# Shaping a minibinder against a CheW-like domain

The target is a bacterial CheW-like domain-containing protein, named for its resemblance to an adaptor in chemotaxis signalling. The binder is a helical miniprotein of 79 residues.

Target sequence: MVEDKLVIGLNGLKLAINTAEVAGIVSVTHPTYLPHQSGFVSGVISLRGEPVTVVDVRKAFNLQTVSGARHIVVVVTDSKRTLGLDTGEAETSFLWTEELKQCVIKNDGGRFTNGTITLDAADYIIVNWHAMFDEAARLLKTEETHG

Starting binder: MSFEELLKEAVKKVPGIDQEESLKLPEKNKEGFARALLLGALLGDIDEAIDIIFKNADEEIKKNFKKVARMFRKIFLAQ

Backbone model:
Amino acid sequence: MVEDKLVIGLNGLKLAINTAEVAGIVSVTHPTYLPHQSGFVSGVISLRGEPVTVVDVRKAFNLQTVSGARHIVVVVTDSKRTLGLDTGEAETSFLWTEELKQCVIKNDGGRFTNGTITLDAADYIIVNWHAMFDEAARLLKTEETHG
Amino acid sequence: MSFEELLKEAVKKVPGIDQEESLKLPEKNKEGFARALLLGALLGDIDEAIDIIFKNADEEIKKNFKKVARMFRKIFLAQ
């Protein structure tokens, strides 16, 4: 049985994240500015008294970024790791287990994908946010810091 | 409050620190410090992040950077 999904619509893509891994959804206007940014790492926010590092999902999927006044940050966690997913001005919705009974799941996609859900002729990319977390950590530790 | 303003405020609030020696910031160490704060949030351990980012620095300098980083976190979360 497929778990309930939060759906994030951006640039014609539909991304899916298990609702069980969503710690919060935060609307921000200005993440904390950094003097130099590393790849798709965009900044830091606060959620419930904890700092959360934020990555730009549009950059992660090589999509065009459009400047907006507000950013929707989806905070994901597995009780050990926490990451903020900046989706820009994305639209959010849900797919519930009942709706997903007839879906098809394919084990395909790129570096930040855990497969694709097909339902009613629409495709939803299952986000691999653990891979995004690992890449963010790698980028922050890279030769630019050692050089 | 900007990153630079938060950092300056954190430096001012760390008691007993040699501000000139610890943080000849913003030009030399500011980028590294920003990266350490981001990494510290990912790891859940700002001291470990300072050790990783500034591994080649003198131990006294790293000790001072950890004090400032902990104060920065406190100020950031209080706003």

The site spans a loop around target L34 and P35, strands carrying V44, P51 and T53, and a helix running from F133 to K141. The binder faces it mainly with helices 2 and 4.

Each round changes the parent, the best binder so far, and compares the result with it. All structures and outcomes here are computed, and none is measured.

## 1. L38F

L38F, in binder helix 2, scores below the parent. The leucine lies against target L34, G43 and L140, with a backbone hydrogen bond to T53. Phenylalanine keeps all of these and also reaches target Y33 and V44. Touching more residues does not help here, perhaps because a rigid ring fits the space less comfortably than leucine.

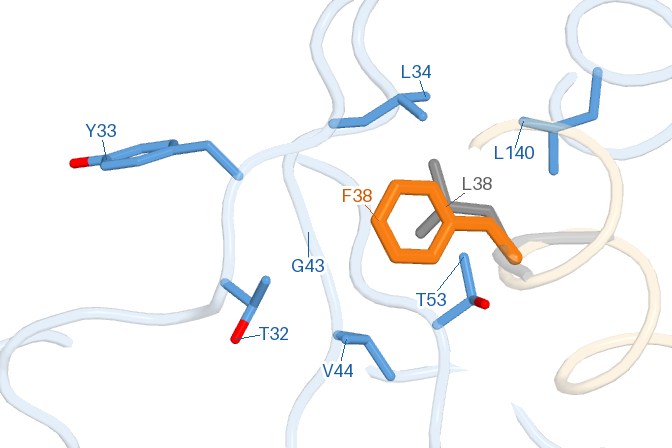
Binder change L38F near target L34, G43, T53 and L140, with the old side chain in gray, the new one in orange and target residues in blue. The close-ups each come from a single predicted structure, whose polar contacts are dashed; the discussion ignores those that don't recur across predictions.

## 2. L77R

With L77R in helix 4, the design scores about level with the parent. Leucine rests on target G49, E50 and P51. Arginine keeps G49 and forms a salt bridge with E50, but leaves P51, which binder F76 now touches. The charge pair may simply offset the lost packing, and L77 stays.

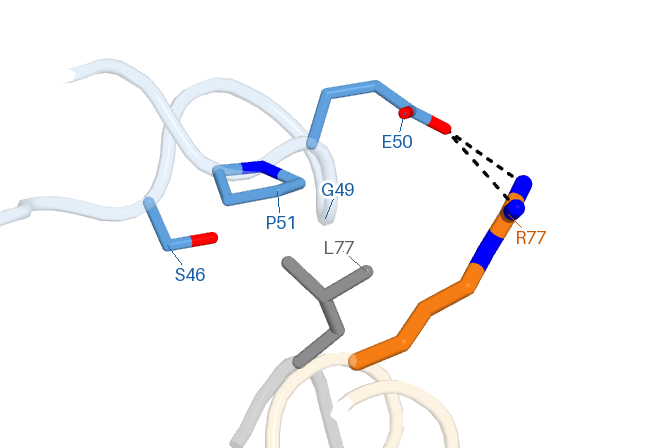
L77R beside target G49, E50 and P51.

## 3. R35Q, L38I and L42K

These three helix 2 changes together score far below the parent. No reliable bound arrangement is predicted, so there are no new contacts to read. In the parent, binder R35 and L38 share target L140, while L42 nestles among T53, F133, A136 and A137. Putting a charged lysine in that largely nonpolar patch is a plausible cause, though the changes cannot be separated.

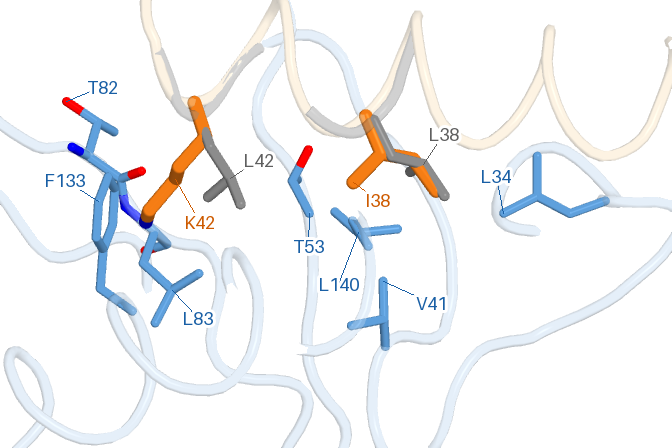
L38I and L42K laid onto the parent's pose, near target L34, T53, F133 and L140.

## 4. F76V

Shrinking a helix 4 side chain with F76V leaves the score essentially unchanged. The ring covers target T32, V44 and I45, whereas valine only grazes V44. Binder R73 also loses its salt bridge to target E50, and binder L77 trades G49 and E50 for S46. These contacts seem less important than they look, but with nothing gained, F76 remains.

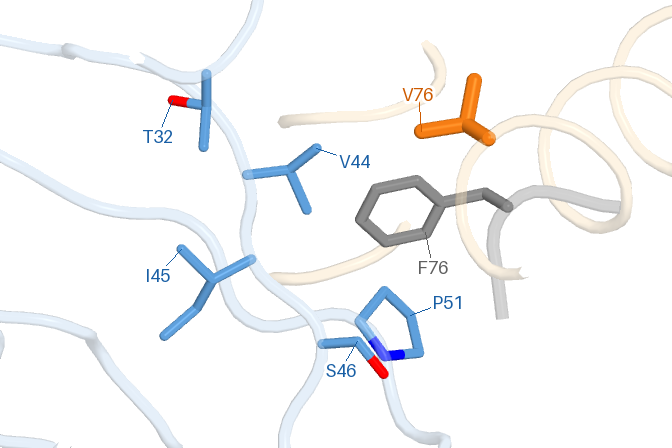
F76V facing target T32, V44 and I45.

## 5. K30I, E31M and F76L

This combination scores below the parent. In helix 2, I30 settles against target P35, which lysine only brushed, and residue 31 moves from target H36 to P35. In helix 4, L76 keeps only target V44. Since valine was tolerated at 76, the smaller side chain is an unconvincing explanation by itself, and the contacts single out no other.

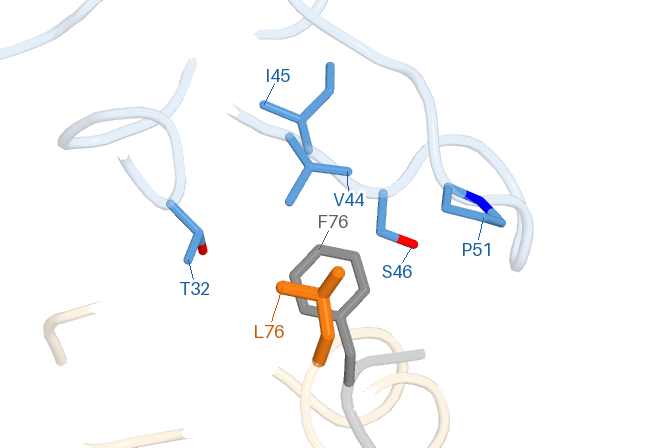
F76L near target T32, V44 and I45.

## 6. L43E

L43E, in helix 2, scores above the parent and is carried forward. Leucine makes no lasting contact with the target, while glutamate forms a salt bridge with target K141. Next door, binder L42 gains a backbone hydrogen bond to target T53. The likely benefit is that an idle hydrophobic residue becomes a charge partner at the edge of the nonpolar patch.

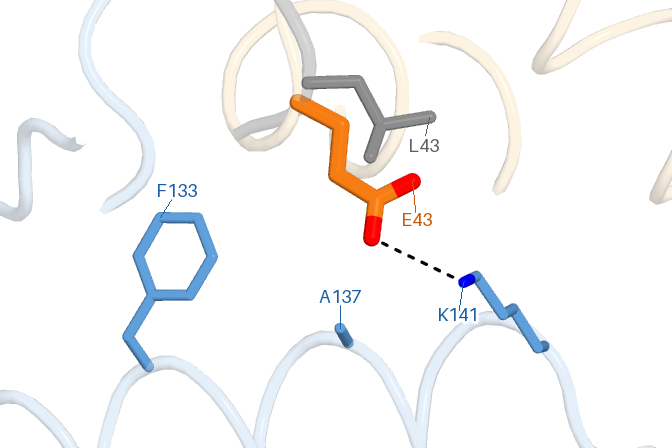
L43E with target F133, A137 and K141.

## 7. R35A, L39A and E43Q

Changed together, these helix 2 residues score far below the new parent. R35 had lain against target L140 and hydrogen bonded to its backbone, but alanine touches E143 instead. A39 keeps target L140 and loses K141. Q43 touches target F133 and holds K141 with a hydrogen bond in place of the salt bridge. All three changes thin the contacts around L140 and K141, which probably explains the drop, although their shares are unknown.

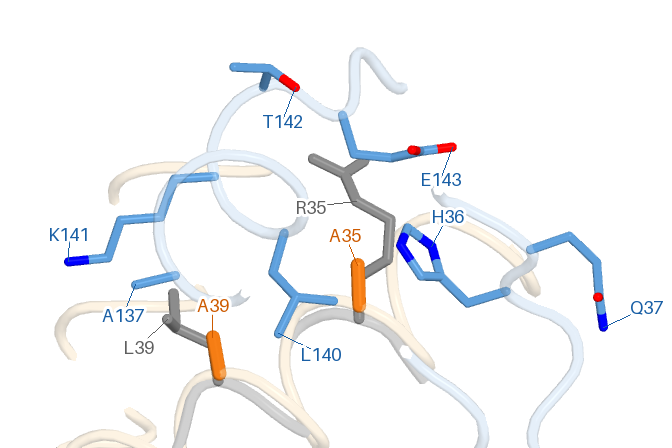
R35A and L39A near target L140, K141 and E143.

## 8. E31M

On its own, E31M scores on a par with the parent and is not kept. The helix 2 glutamate skims target P35 and H36, and methionine sits more fully against both. Extra nonpolar contact with this loop seems to be worth little.

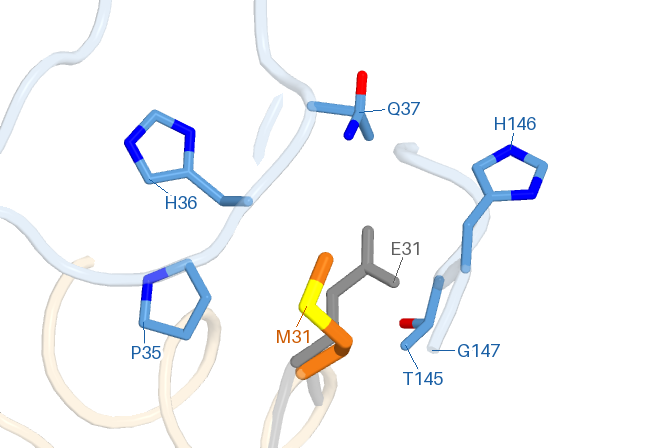
E31M beside target P35, H36 and Q37.

## 9. I52Y

The helix 3 change I52Y makes no clear difference to the score. Isoleucine and tyrosine both lean on target K141, whose long hydrocarbon stem can accommodate either. The ring finds no additional partner, and I52 stays.

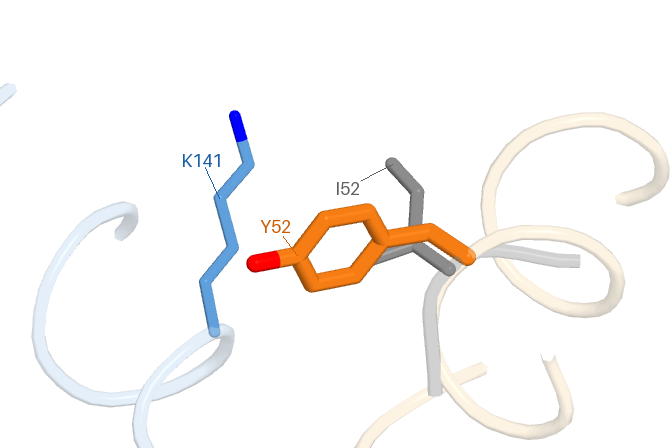
I52Y against target K141.

## 10. P26L

P26L scores above the parent and takes its place. Neither residue at this helix 2 position has a stable contact with the target, so the interface does not explain the gain. Replacing proline restores a backbone NH and may alter how the helix forms, but that is conjecture.

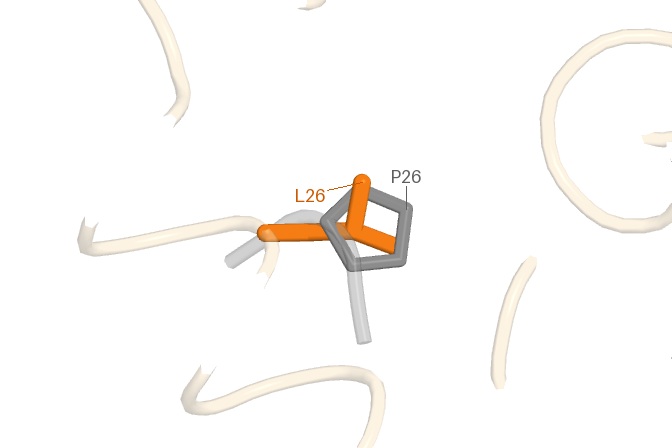
P26L, with no target residue close enough to be drawn.

## 11. E31M

In the parent that now carries L26, E31M again scores about the same. Glutamate lightly touches target P35, H36 and H146, while methionine rests on H36 and Q37. Its partners differ from those in round 8, suggesting that it has no well-defined pocket. The parent keeps E31.

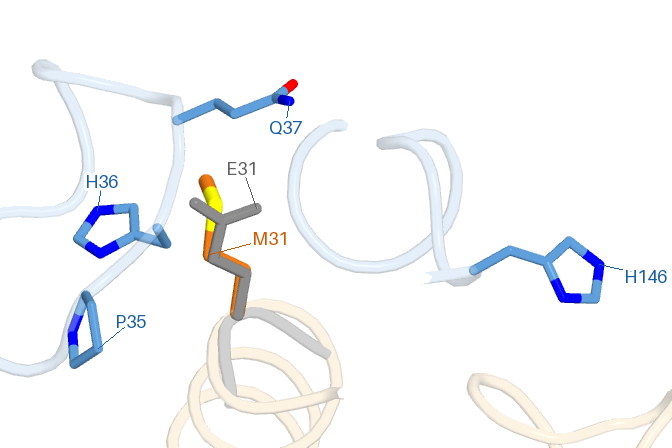
E31M near target P35, H36, Q37 and H146.

## 12. N64Q

The score holds steady with N64Q, in helix 4. The change lengthens an amide side chain by one carbon, and neither version engages the target consistently. It is not carried forward.

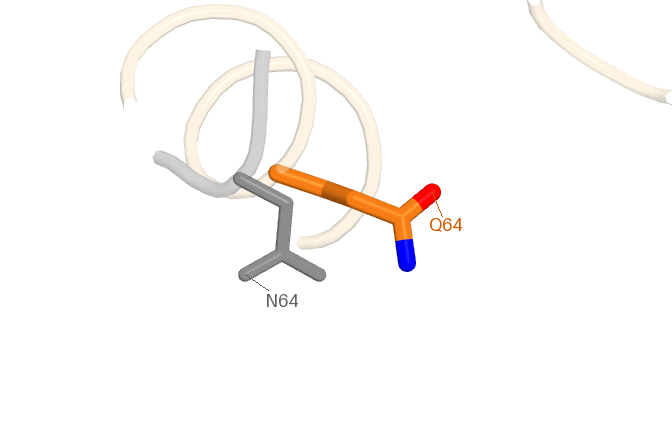
N64Q, with no target residue near enough to show.

## 13. F3Y, E27R and A34G

This trio scores above the parent, and all three changes are kept. In helix 1, Y3 lies on target L34 and P35 just as phenylalanine did. In helix 2, residue 27 stays clear of the target, and G34 only grazes the L34 and P35 that alanine sat against.

The new contacts appear nearby: binder R35 makes a backbone-to-backbone hydrogen bond with target P35, and binder F72 reaches target L34. Removing the alanine methyl may let the loop come closer, but no variant isolates that change.

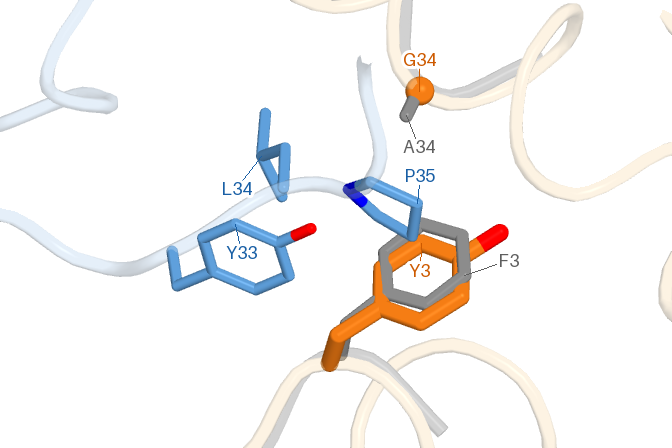
F3Y and A34G beside target Y33, L34 and P35.

## 14. A41L, L42F and F76M

With these three changes, the design scores far below the parent. In helix 2, L41 adds target V44 to alanine's contact with P51, and F42 adds target L83 and L140 to leucine's patch. Yet the backbone hydrogen bonds from binder residues 38 and 42 to target T53 both disappear. In helix 4, M76 loses steady contact altogether. The two bulkier residues may prop helix 2 away from the strand, though M76 could also contribute.

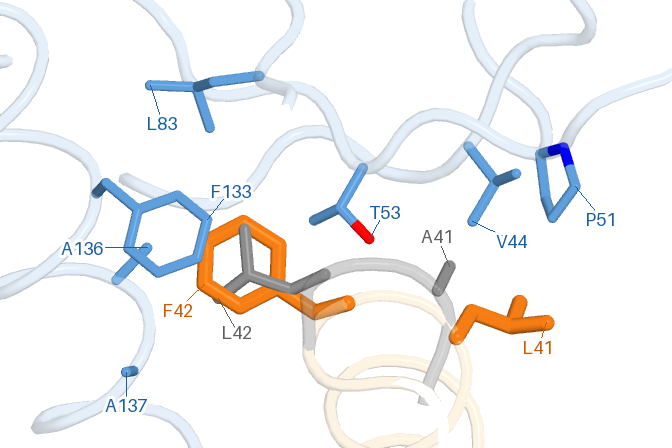
A41L and L42F among target V44, P51, T53, L83 and F133.

## 15. E31D

E31D neither raises nor lowers the score appreciably. In this parent, the helix 2 glutamate sits near target E144, a like charge. The shorter aspartate avoids it and brushes target P35, H36 and Q37, while binder R35 loses a hydrogen bond to the backbone of target T142. These effects may cancel, or both may be minor. E31 is retained.

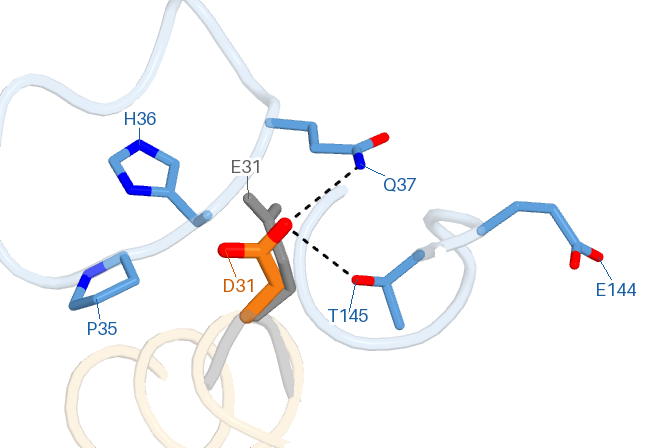
E31D near target P35, H36, Q37 and E144.

## 16. K30F, L38V and E43D

This set of helix 2 changes scores far below the parent. F30 gives up lysine's contact with target P35. V38 keeps target L34, L140 and the hydrogen bond to T53, but exchanges H36, V41 and G43 for packing against V44 and T53. D43 preserves the salt bridge to target K141.

Binder R35 also loses its backbone bond to target P35, and binder Y3 leaves target L34. A looser hold on that loop is a reasonable explanation, though it cannot be pinned on one change.

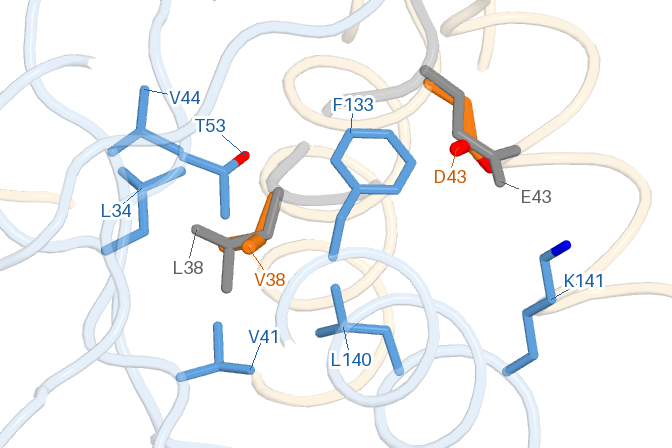
L38V and E43D with target L34, V41, T53, L140 and K141.

## 17. A41R

A41R alone scores far below the parent. The small helix 2 alanine fits against target P51. Arginine keeps that contact, hydrogen bonds to the P51 backbone and reaches target V52. However, binder L42 loses its backbone bond to target T53, binder R35 loses its bond to T142, and binder I52 leaves K141. As in round 14, a larger residue at 41 comes with lost bonding to T53, suggesting that bulk here displaces the helix.

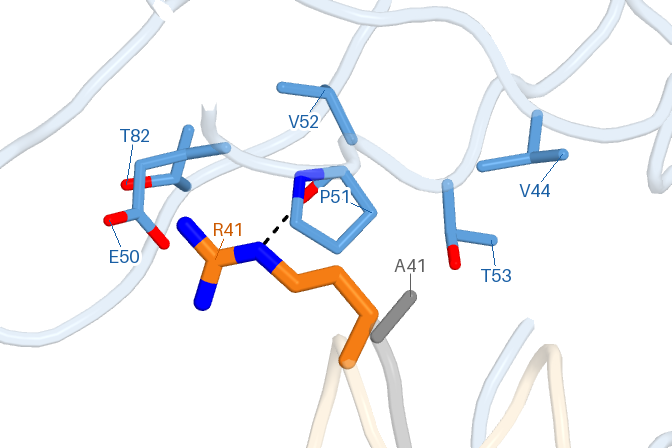
A41R near target V44, P51, V52 and T53.

## 18. V14Y

V14Y, in a binder loop, scores level with the parent and is not adopted. Neither side chain has a regular partner on the target. Binder E31 moves away from target E144 and binder R35 loses its bond to T142, as in round 15, again with no evident net effect.

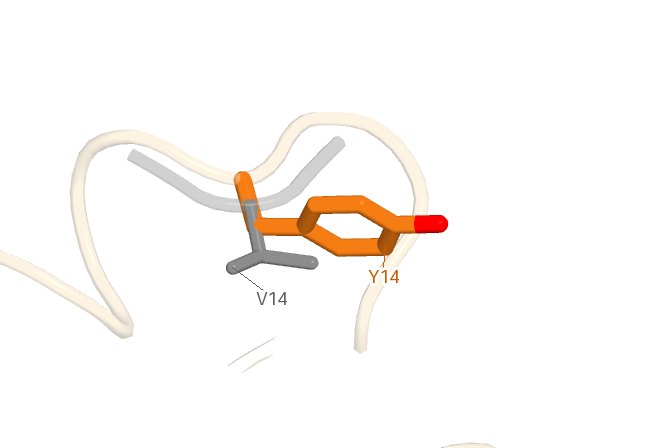
V14Y, with no target residue within drawing range.

## 19. E48P

With E48P in helix 3, the score is about unchanged, so the parent stands. Neither glutamate nor proline maintains contact with the target. Proline often disrupts helices, but seems tolerated here. The same shifts at binder E31 and R35 recur, suggesting that their encounters with target E144 and T142 are easily disturbed.

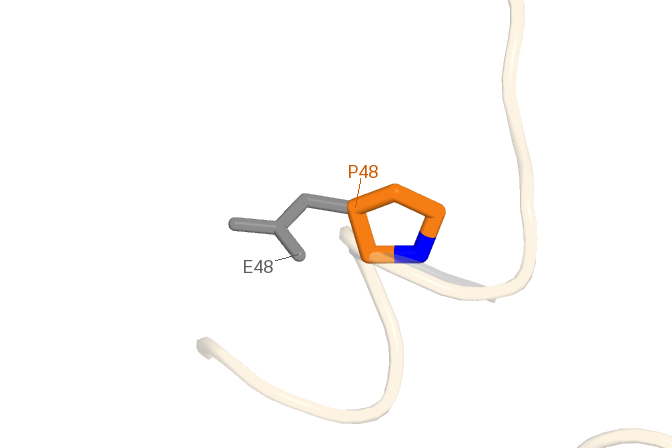
E48P, with no target residue close enough to appear.

## What this target wants

The best design comes from round 13 and carries F3Y, P26L, E27R, A34G and L43E. It scores far above the starting binder, and its interface is predicted with confidence.

Final binder: MSYEELLKEAVKKVPGIDQEESLKLLRKNKEGFGRALLLGALEGDIDEAIDIIFKNADEEIKKNFKKVARMFRKIFLAQ

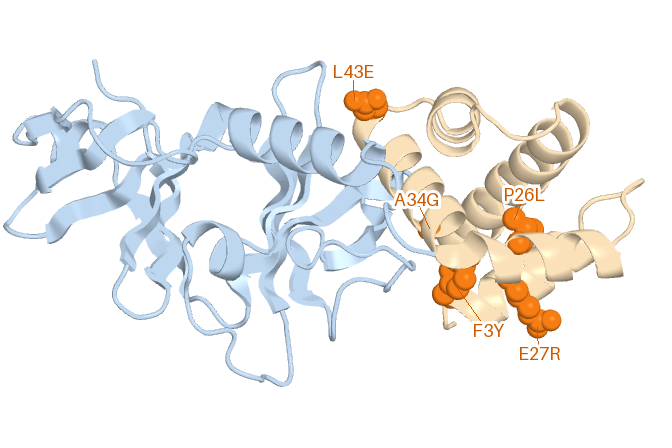
The final complex, with the target in pale blue, the binder in pale orange and the side chains that differ from the start as orange spheres.

The predictions favor an interface carried by helix 2. They prefer leucine at binder 38, between target L34 and L140, and a small alanine at 41, against target P51. Leucine at 42 suits the patch around target F133, A136 and A137, although its replacements were only tried in combinations. In the best model, residues 38 and 42 both make backbone hydrogen bonds to target T53.

Beside this core, the predictions favor an acidic residue at binder 43 to pair with target K141, while R35 and L39 cover target L140. Leucine at 26 is preferred to proline for reasons the contacts leave open. Y3, R27 and G34 are supported only as a group. Binder positions 31, 52, 76 and 77 touch the target but tolerate the single changes tried.

The predictions argue against extra bulk at 38 or 41, and against combinations that put a charge at 42 or strip the contacts around target L140 and K141. Several variants reach more target residues and still score lower, so the better guide appears to be whether helix 2 stays closely seated.